Researcher: The target is a Holliday junction resolvase from Rudiviridae, possibly one domain of it.
Target sequence: MKNFRASGKYYEYKALDFLKQNGFFALRIPVSGTGKQPLPDIIAVRENTIYPIEVKSTSKNRIVIDDFQINKLFEFCKILSFCNCKPAILVFFKKYKNVILQEVYRNERTEIYFKK
Starting nanobody, the first reference, with both chains numbered sequentially: QVQLVESGGGVVQPGRSLRLSCAASGSTSDISLLGWYRQAPGKQRELVASIKTESGATNYADSVKGRFTISRDNSKNTMYLQMNSLKPEDTAVYYCYAESKYLSPRGNPVKEFYWGQGTQVTVSS

Predicted starting complex, target first:
Amino acid sequence: MKNFRASGKYYEYKALDFLKQNGFFALRIPVSGTGKQPLPDIIAVRENTIYPIEVKSTSKNRIVIDDFQINKLFEFCKILSFCNCKPAILVFFKKYKNVILQEVYRNERTEIYFKK
Amino acid sequence: QVQLVESGGGVVQPGRSLRLSCAASGSTSDISLLGWYRQAPGKQRELVASIKTESGATNYADSVKGRFTISRDNSKNTMYLQMNSLKPEDTAVYYCYAESKYLSPRGNPVKEFYWGQGTQVTVSS
């Protein structure tokens, strides 16, 4: 088991509140066991679109998301095959106090950056 | 980057009017929606009014319909909230809000969300 850190869980709750305040209907999915299920951190809905969301935070101006984490979002969307399901990453850029939501069109390693 | 600065808050008696202003600066060309949210003590932040920059379409919370009007002045890059017939229930911190939409270099849709610092409106006798 990795060291106890509240930062990841803190940003998941912060993301939930942020999404709700920005007009999404959102639910947080708590970790429920082995961690092998393709469950996103959050499910959010706005304008007939379902967003399985991975939440990330960084003190840098960019972050790389492994293909494994992206694949979880695409696998989750497979159970919603008759819905408009768009994998997305919500990133808190801590140094710049900025939040972006970026959709991910391809199931591959993804870099997300904050413009200066 | 978009910076939002609110002004116009204050203390007024019930039934009176107040006008809030929000000045936007920075990279404002990508703004797709502007709006006002408010947060009363002990409550969640709620949408008051919004306006889409391209279509001009407005949206109002039911509790303010007919009393509040959102508008823009494109020449000054400023948004307004005219608040008429104020009630004690309108007491809150009012936040200017903006949403930007653009494409990343690889063509992925990106949304950015901007908030002002808030301005206090107090309606009391």
Every structure here, and every effect on binding, is computed from a structure prediction model's scoring of the interface; nothing is measured. Is binding to the target preserved in the F113->L variant?

Modeller: F113 sits near the end of the binder's CDR3 and packs against the target's F18, N22, F24 and L101. No, binding is predicted to be reduced, and by a large margin, so the reference stays as it is. The model no longer places L113 with confidence, so there are no new contacts to read. Leucine is greasy too, but it lacks the aromatic ring, which is probably what this mostly hydrophobic patch misses.

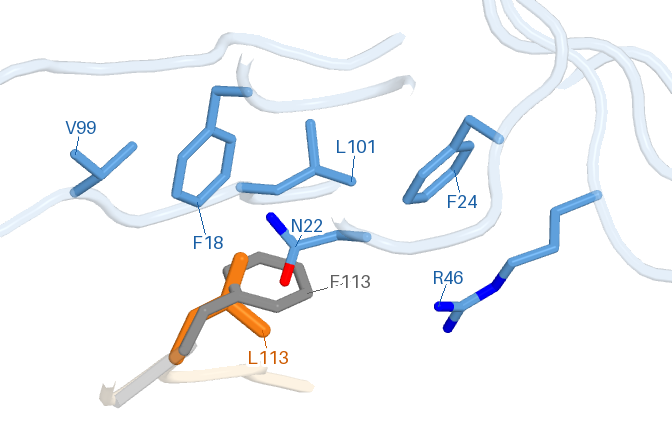
F113->L laid onto the earlier design's pose, with the old side chain in gray, the new one in orange and target residues F18, N22, F24, R46, V99 and L101 in blue. Throughout, dashed lines are the polar contacts of just the one model drawn; the text follows the consensus of the predictions, so the two can differ.

Researcher: If N108->S were made, also in CDR3, would you call the result a stronger or weaker binder?

Modeller: In the reference, N108 packs on the target's Q102 and E103, and its side chain hydrogen-bonds to the backbone of Y105. Neither; the mutant is predicted to be comparable to before, and the reference is kept. S108 still packs on Q102, and its side chain now hydrogen-bonds to the backbone of E103 instead. Serine is smaller but still polar, which probably lets it do a similar job.

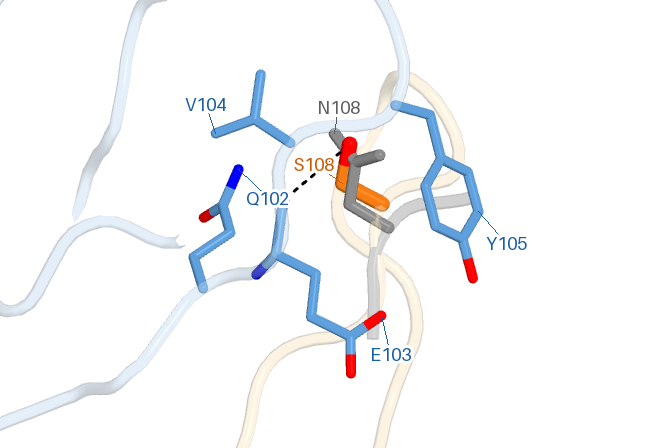
N108->S beside target residues Q102, E103, V104 and Y105.

Researcher: Rate P109->A + K111->I + Y114->I as a modification to the binder's binding.

Modeller: All three are in CDR3. P109 packs on the target's E103 and Y105 and shares a backbone-to-backbone hydrogen bond with E103. K111 has the same kind of backbone pairing with L101, plus a salt bridge with E103, but its positive charge lies close to the target's R46. Y114 has no steady contact. Beneficial, most likely: the model predicts a plain improvement, and this triple mutant becomes the reference. A109 keeps the pairing with E103 and adds a backbone hydrogen bond to Y105. I111 keeps its pairing with L101 and now packs on it, while I114 still touches nothing steadily. Swapping a charge near R46 for a greasy side chain on L101 may help, but the three mutations came together, so none can be credited alone. Elsewhere, the binder's R106 loses its salt bridge with the target's E108, and N108 now hydrogen-bonds to the backbone of E103 rather than Y105.

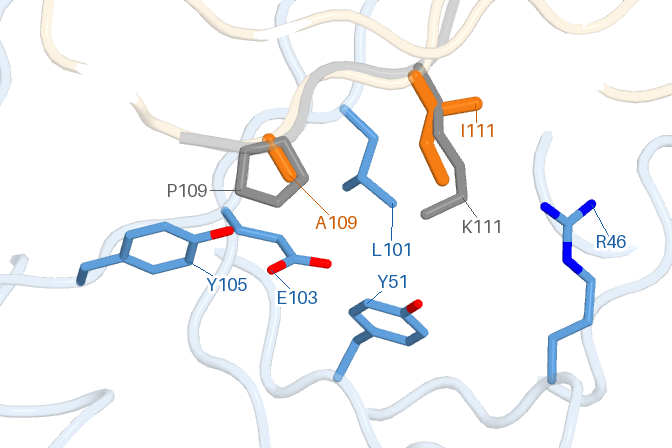
K111->I and P109->A beside target residues R46, Y51, L101, E103 and Y105.

Researcher: Would it be possible for you to tell me how binding shifts, if at all, with the S104->D variant of this binder?

Modeller: S104, in CDR3, makes only slight contact with the target's Q102. Binding is predicted to shift downward, and far, so the mutant is dropped. D104 does gain a hydrogen bond to Q102, and the binder's R106 regains its salt bridge with the target's E108. Against that, hydrogen bonds from N108 to the backbone of E103, from the backbone of A109 to Y105, and from E112 to N98 all disappear. Those losses probably matter, though the contacts don't fully explain so large a drop.

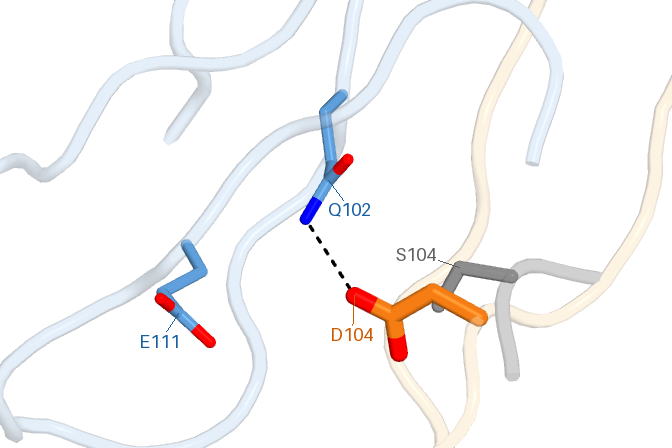
S104->D beside target residues Q102 and E111.

Researcher: Would you be able to tell me whether Y97->F + N108->F + I111->V damages the interface between this binder and the target?

Modeller: These are three CDR3 positions. Y97 packs on the target's N22 and hydrogen-bonds to it; N108 packs on Q102 and hydrogen-bonds to the backbone of E103; I111 pairs with L101 through the backbone and packs on it. Yes, binding likely suffers, and the predicted loss is large, so the reference doesn't change. None of the three new residues is placed with confidence. Both phenylalanines give up polar groups that were hydrogen-bonding, which may be part of the trouble, but the trial can't say which mutation does the harm.

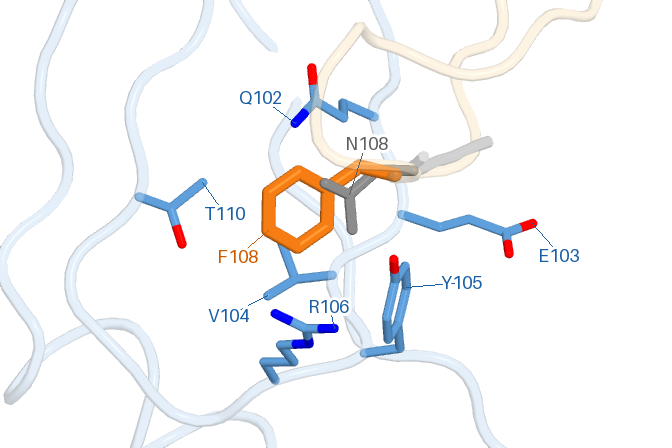
N108->F beside target residues Q102, E103, V104, Y105, R106 and T110.

Researcher: Would you kindly tell me whether the Y97->K variant is a gain or a loss for binding, in your view?

Modeller: Y97 is the CDR3 residue that packs on and hydrogen-bonds to the target's N22. Seemingly a gain: the prediction is plainly better, and K97 goes into the reference. K97 keeps both contacts with N22 and adds a hydrogen bond to that residue's backbone, although its charge lies near the target's R46. A long, polar lysine seems to suit polar N22 well enough to outweigh that like charge. Nearby contacts shift as well: N108 again packs on E103 and hydrogen-bonds to the backbone of Y105, and the binder's W115 gains a hydrogen bond to N22.

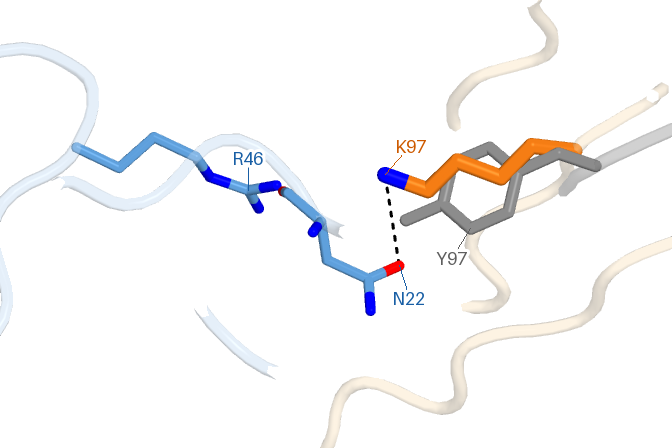
Y97->K beside target residues N22 and R46.

Researcher: Is binding to the target preserved in the S104->K variant?

Modeller: S104 still touches the target's Q102 only slightly. No, binding is predicted to be reduced, plainly though not drastically, and the reference keeps its serine. K104 itself gains contacts: hydrogen bonds to Q102 and to the backbone of Y113, and packing on Y113. Meanwhile N108 stops packing on E103, V110 on I100, and the binder's W115 on N22. The likely reading is that a large side chain here disturbs better contacts elsewhere.

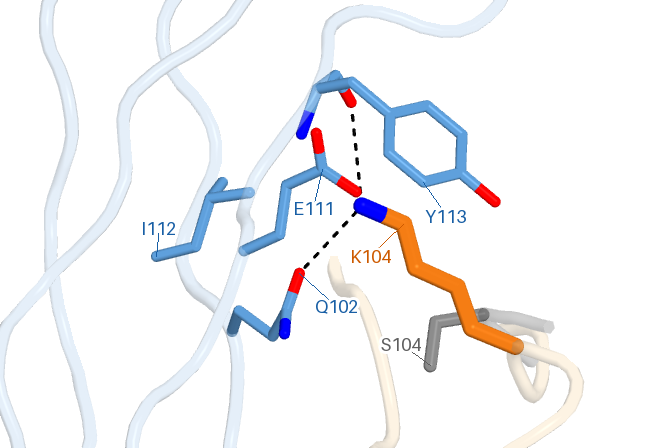
S104->K beside target residues Q102, E111, I112 and Y113.

Researcher: If K52->R were made, over in CDR2, would you call the result a stronger or weaker binder?

Modeller: K52 only grazes the target's E47. Stronger, by the prediction, and plainly so; R52 joins the reference. It forms a salt bridge with E47, while also sitting close to the like-charged R46. The attraction to the acid probably outweighs the repulsion. The backbone of the binder's R106 also gains a hydrogen bond to the target's own R106.

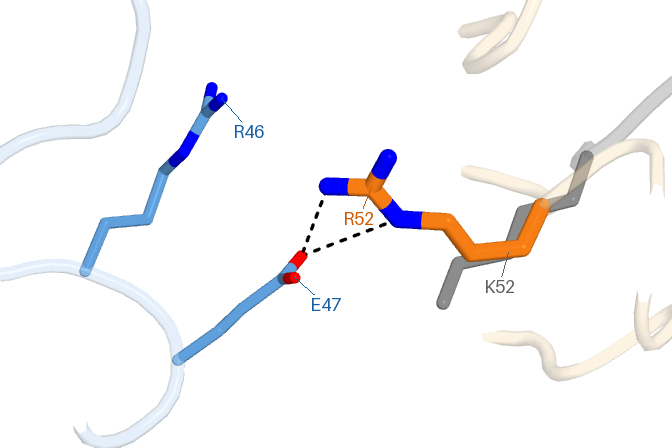
K52->R beside target residues R46 and E47.

Researcher: Rate N108->D + V110->A + F113->L as a modification to the binder's binding.

Modeller: All three lie in CDR3. N108 packs on the target's Q102 and E103 and hydrogen-bonds to the backbone of Y105; V110 packs on I100 and Q102; F113 packs on F18, N22, F24 and L101. Harmful, most likely, with a large predicted loss, so the reference stands. D108 keeps all the contacts of N108. A110 loses I100, and L113 loses F24 and L101, though it gains a backbone pairing with V99. The binder's W115 also lets go of N22. Less greasy surface on the target is a likely cause, and F113->L alone was costly in the starting design, but this trial doesn't separate the three.

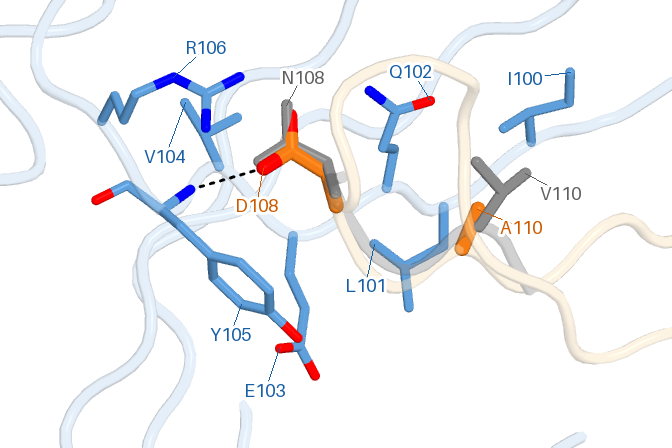
N108->D and V110->A beside target residues I100, L101, Q102, E103, V104, Y105 and R106.

Researcher: Would it be possible for you to tell me how binding shifts, if at all, with the F113->L variant, made alone in the present reference?

Modeller: F113 has the same four target neighbors as at the start: F18, N22, F24 and L101. Binding is predicted to shift downward, by a large margin, and F113 stays. L113 has no confidently modelled position. The improvements made since the start don't rescue the leucine, which fits the idea that the site wants an aromatic ring.

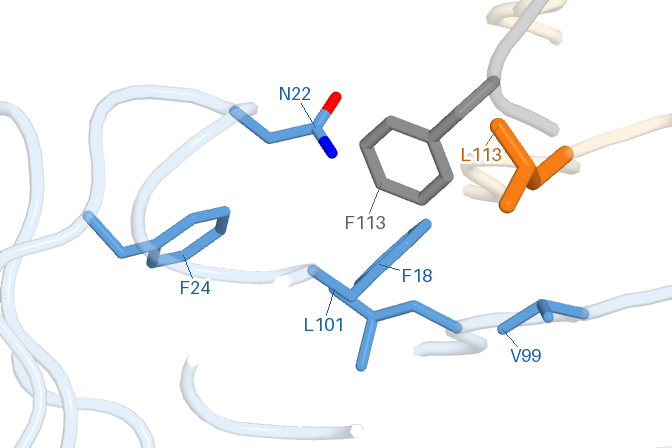
F113->L in the later reference, beside target residues F18, N22, F24, V99 and L101.

Researcher: Would you be able to tell me whether E99->Y damages the interface between this binder and the target?

Modeller: E99, in CDR3, forms a salt bridge with the target's R46. Yes, binding likely suffers, and severely, so the mutant is set aside. Y99 isn't placed with confidence. Tyrosine has no negative charge to offer R46, and losing that charge pair is the likely reason.

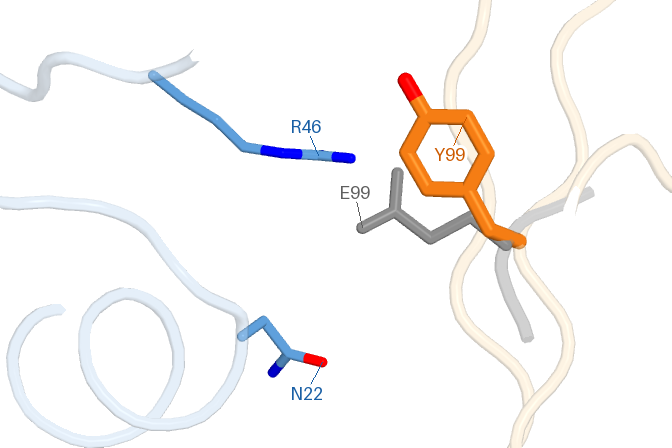
E99->Y beside target residues N22 and R46.

Researcher: Would you kindly tell me whether the N108->A variant is a gain or a loss for binding, in your view?

Modeller: N108 packs on the target's Q102 and E103, with a side-chain hydrogen bond to the backbone of Y105. Seemingly a loss, plain rather than large in the prediction, and N108 is retained. A108 packs only on Q102, and the hydrogen bond between the binder's R106 backbone and the target's R106 goes too. Alanine has no polar group to replace the lost bond, whereas serine, which has one, was predicted to be neutral in the starting design.

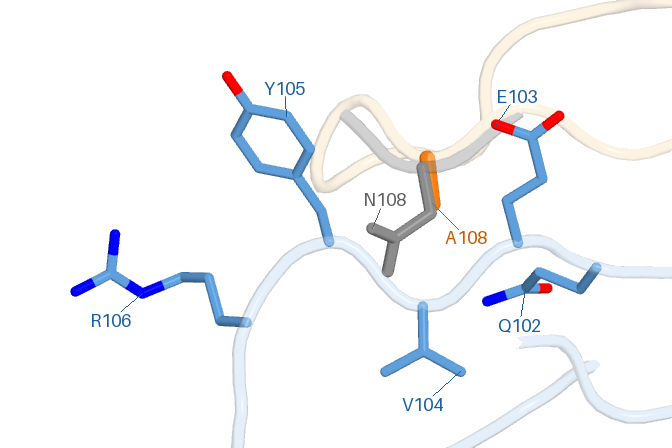
N108->A beside target residues Q102, E103, V104, Y105 and R106.

Researcher: Is binding to the target preserved in the V110->I variant?

Modeller: V110, in CDR3, packs on the target's I100 and Q102. Yes, essentially preserved, the model predicts, and the reference is left unchanged. I110 packs on the same two residues. K101 of the binder gains a salt bridge with E103, while E112 stops packing on I100. Valine and isoleucine are both greasy and similar in size, so a near-tie is reasonable.

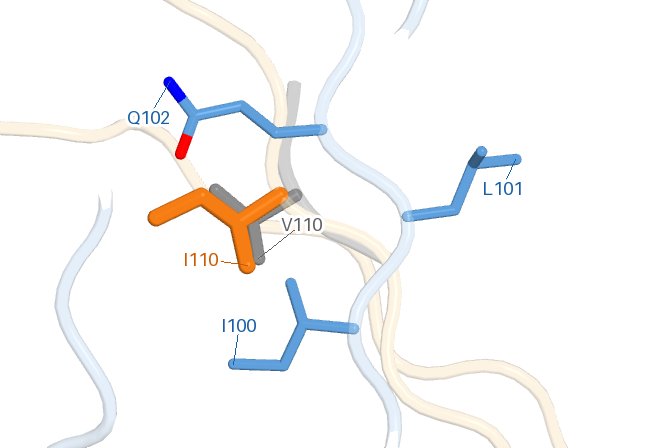
V110->I beside target residues I100, L101 and Q102.

Researcher: If L33->I + R52->H + N108->D were made, would you call the result a stronger or weaker binder?

Modeller: L33, in CDR1, just brushes the target's R46. R52, in CDR2, holds the salt bridge with E47 despite the nearby R46, and N108 has its usual contacts with Q102, E103 and the backbone of Y105. Neither; the mutant is predicted to be comparable to before, and the reference carries on. I33 still makes only slight contact, H52 has no steady contact, and D108 keeps N108's contacts while adding a hydrogen bond to Q102. The new bond may offset the lost salt bridge, but with three mutations together that remains a guess.

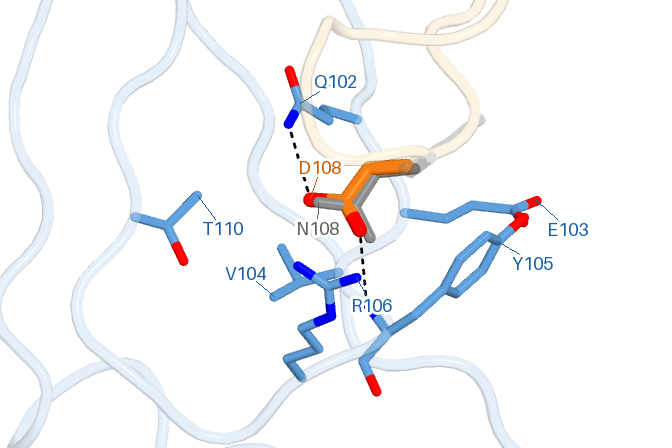
N108->D beside target residues Q102, E103, V104, Y105, R106 and T110.

Researcher: Rate F113->I as a modification to the binder's binding.

Modeller: F113 is still the residue packed against the target's F18, N22, F24 and L101. Harmful, most likely, and heavily so in the prediction; the reference keeps F113. I113 gets no reliable placement. Isoleucine is hydrophobic but not aromatic, so greasiness alone doesn't seem to be enough here.

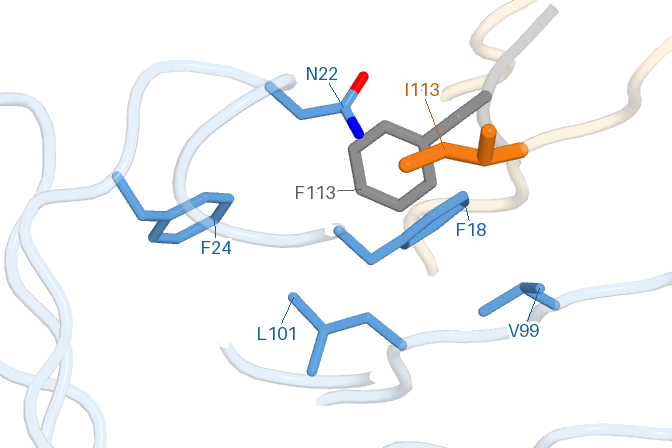
F113->I beside target residues F18, N22, F24, V99 and L101.

Researcher: Would it be possible for you to tell me how binding shifts, if at all, with the F113->G variant?

Modeller: The same four target contacts are at stake. Binding is predicted to shift downward, again far, and the mutation isn't kept. The model can't settle on a position for G113. Glycine has no side chain to fill the space the ring occupied, which probably accounts for the loss.

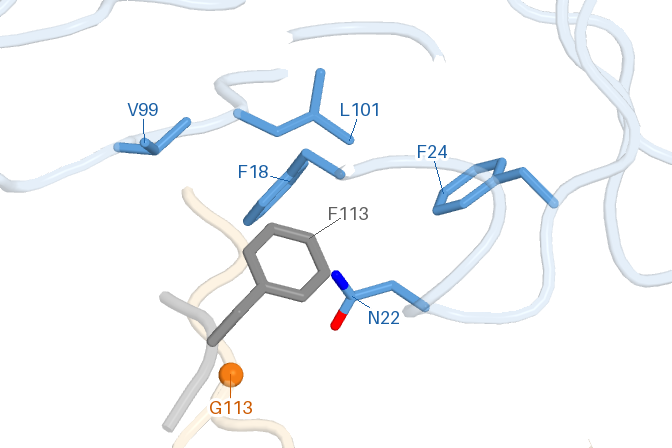
F113->G beside target residues F18, N22, F24, V99 and L101.

Researcher: Would you be able to tell me whether E112->I damages the interface between this binder and the target?

Modeller: E112, in CDR3, packs on the target's I100. No, binding likely holds: the prediction is about level, and the reference remains as it was. I112 makes only slight contact with I100. A greasy residue might be expected to suit isoleucine better, but the modelled contacts show no such benefit.

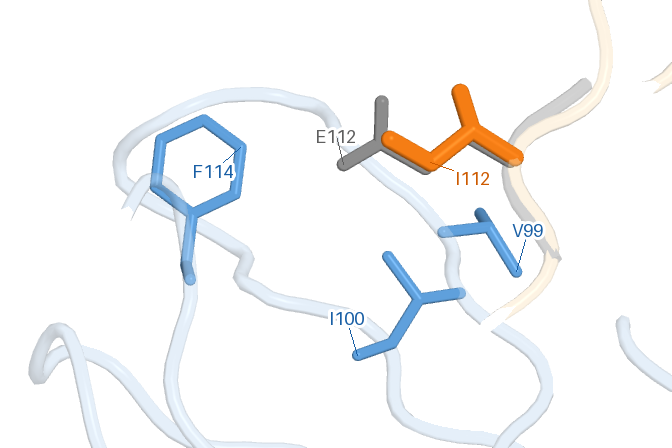
E112->I beside target residues V99, I100 and F114.

Researcher: Which design is the overall best, then?

Modeller: It's the reference that has stood since K52->R. It carries that mutation with Y97->K, P109->A, K111->I and Y114->I, and is predicted to bind far better than the starting nanobody.
Final sequence: QVQLVESGGGVVQPGRSLRLSCAASGSTSDISLLGWYRQAPGKQRELVASIRTESGATNYADSVKGRFTISRDNSKNTMYLQMNSLKPEDTAVYYCKAESKYLSPRGNAVIEFIWGQGTQVTVSS

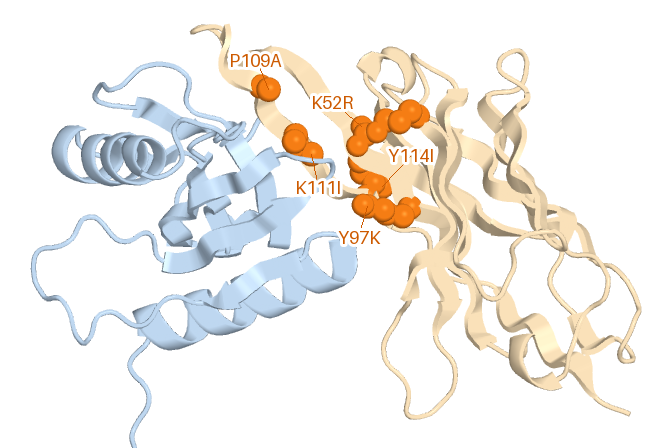
The whole final complex, with the target in pale blue, the binder in pale orange and the side chains that differ from the start as orange spheres.

Researcher: What does this target want from a binder?

Modeller: The predictions favor a CDR3 that carries most of the interface, with F113 as its firmest requirement. The patch formed by the target's F18, N22, F24 and L101 wants an aromatic side chain; leucine, isoleucine and glycine are each predicted to cost a great deal there. Position 99 should stay acidic to pair with the target's R46, though tyrosine is the only replacement tried.

At 97, lysine is predicted to beat tyrosine against N22. Position 108 favors a small polar residue: asparagine works, serine was neutral in the starting design, and aspartate was tolerated in one combination, while alanine is predicted to be weaker. Position 110 accepts valine or isoleucine against I100 and Q102; alanine appeared only in a combination that failed. Position 112 is permissive, since glutamate and isoleucine come out level.

Some lessons are less certain. Alanine at 109 and isoleucine at 111 and 114 are favored as a set, with no way to divide the credit. Arginine at 52 is predicted to beat lysine by reaching E47, yet histidine there was neutral alongside two other mutations, so that salt bridge may not be essential. What to avoid is clearer: don't replace F113, don't give up the negative charge at 99, and don't put a charged side chain at 104, where both aspartate and lysine gain contacts of their own and still lose predicted binding.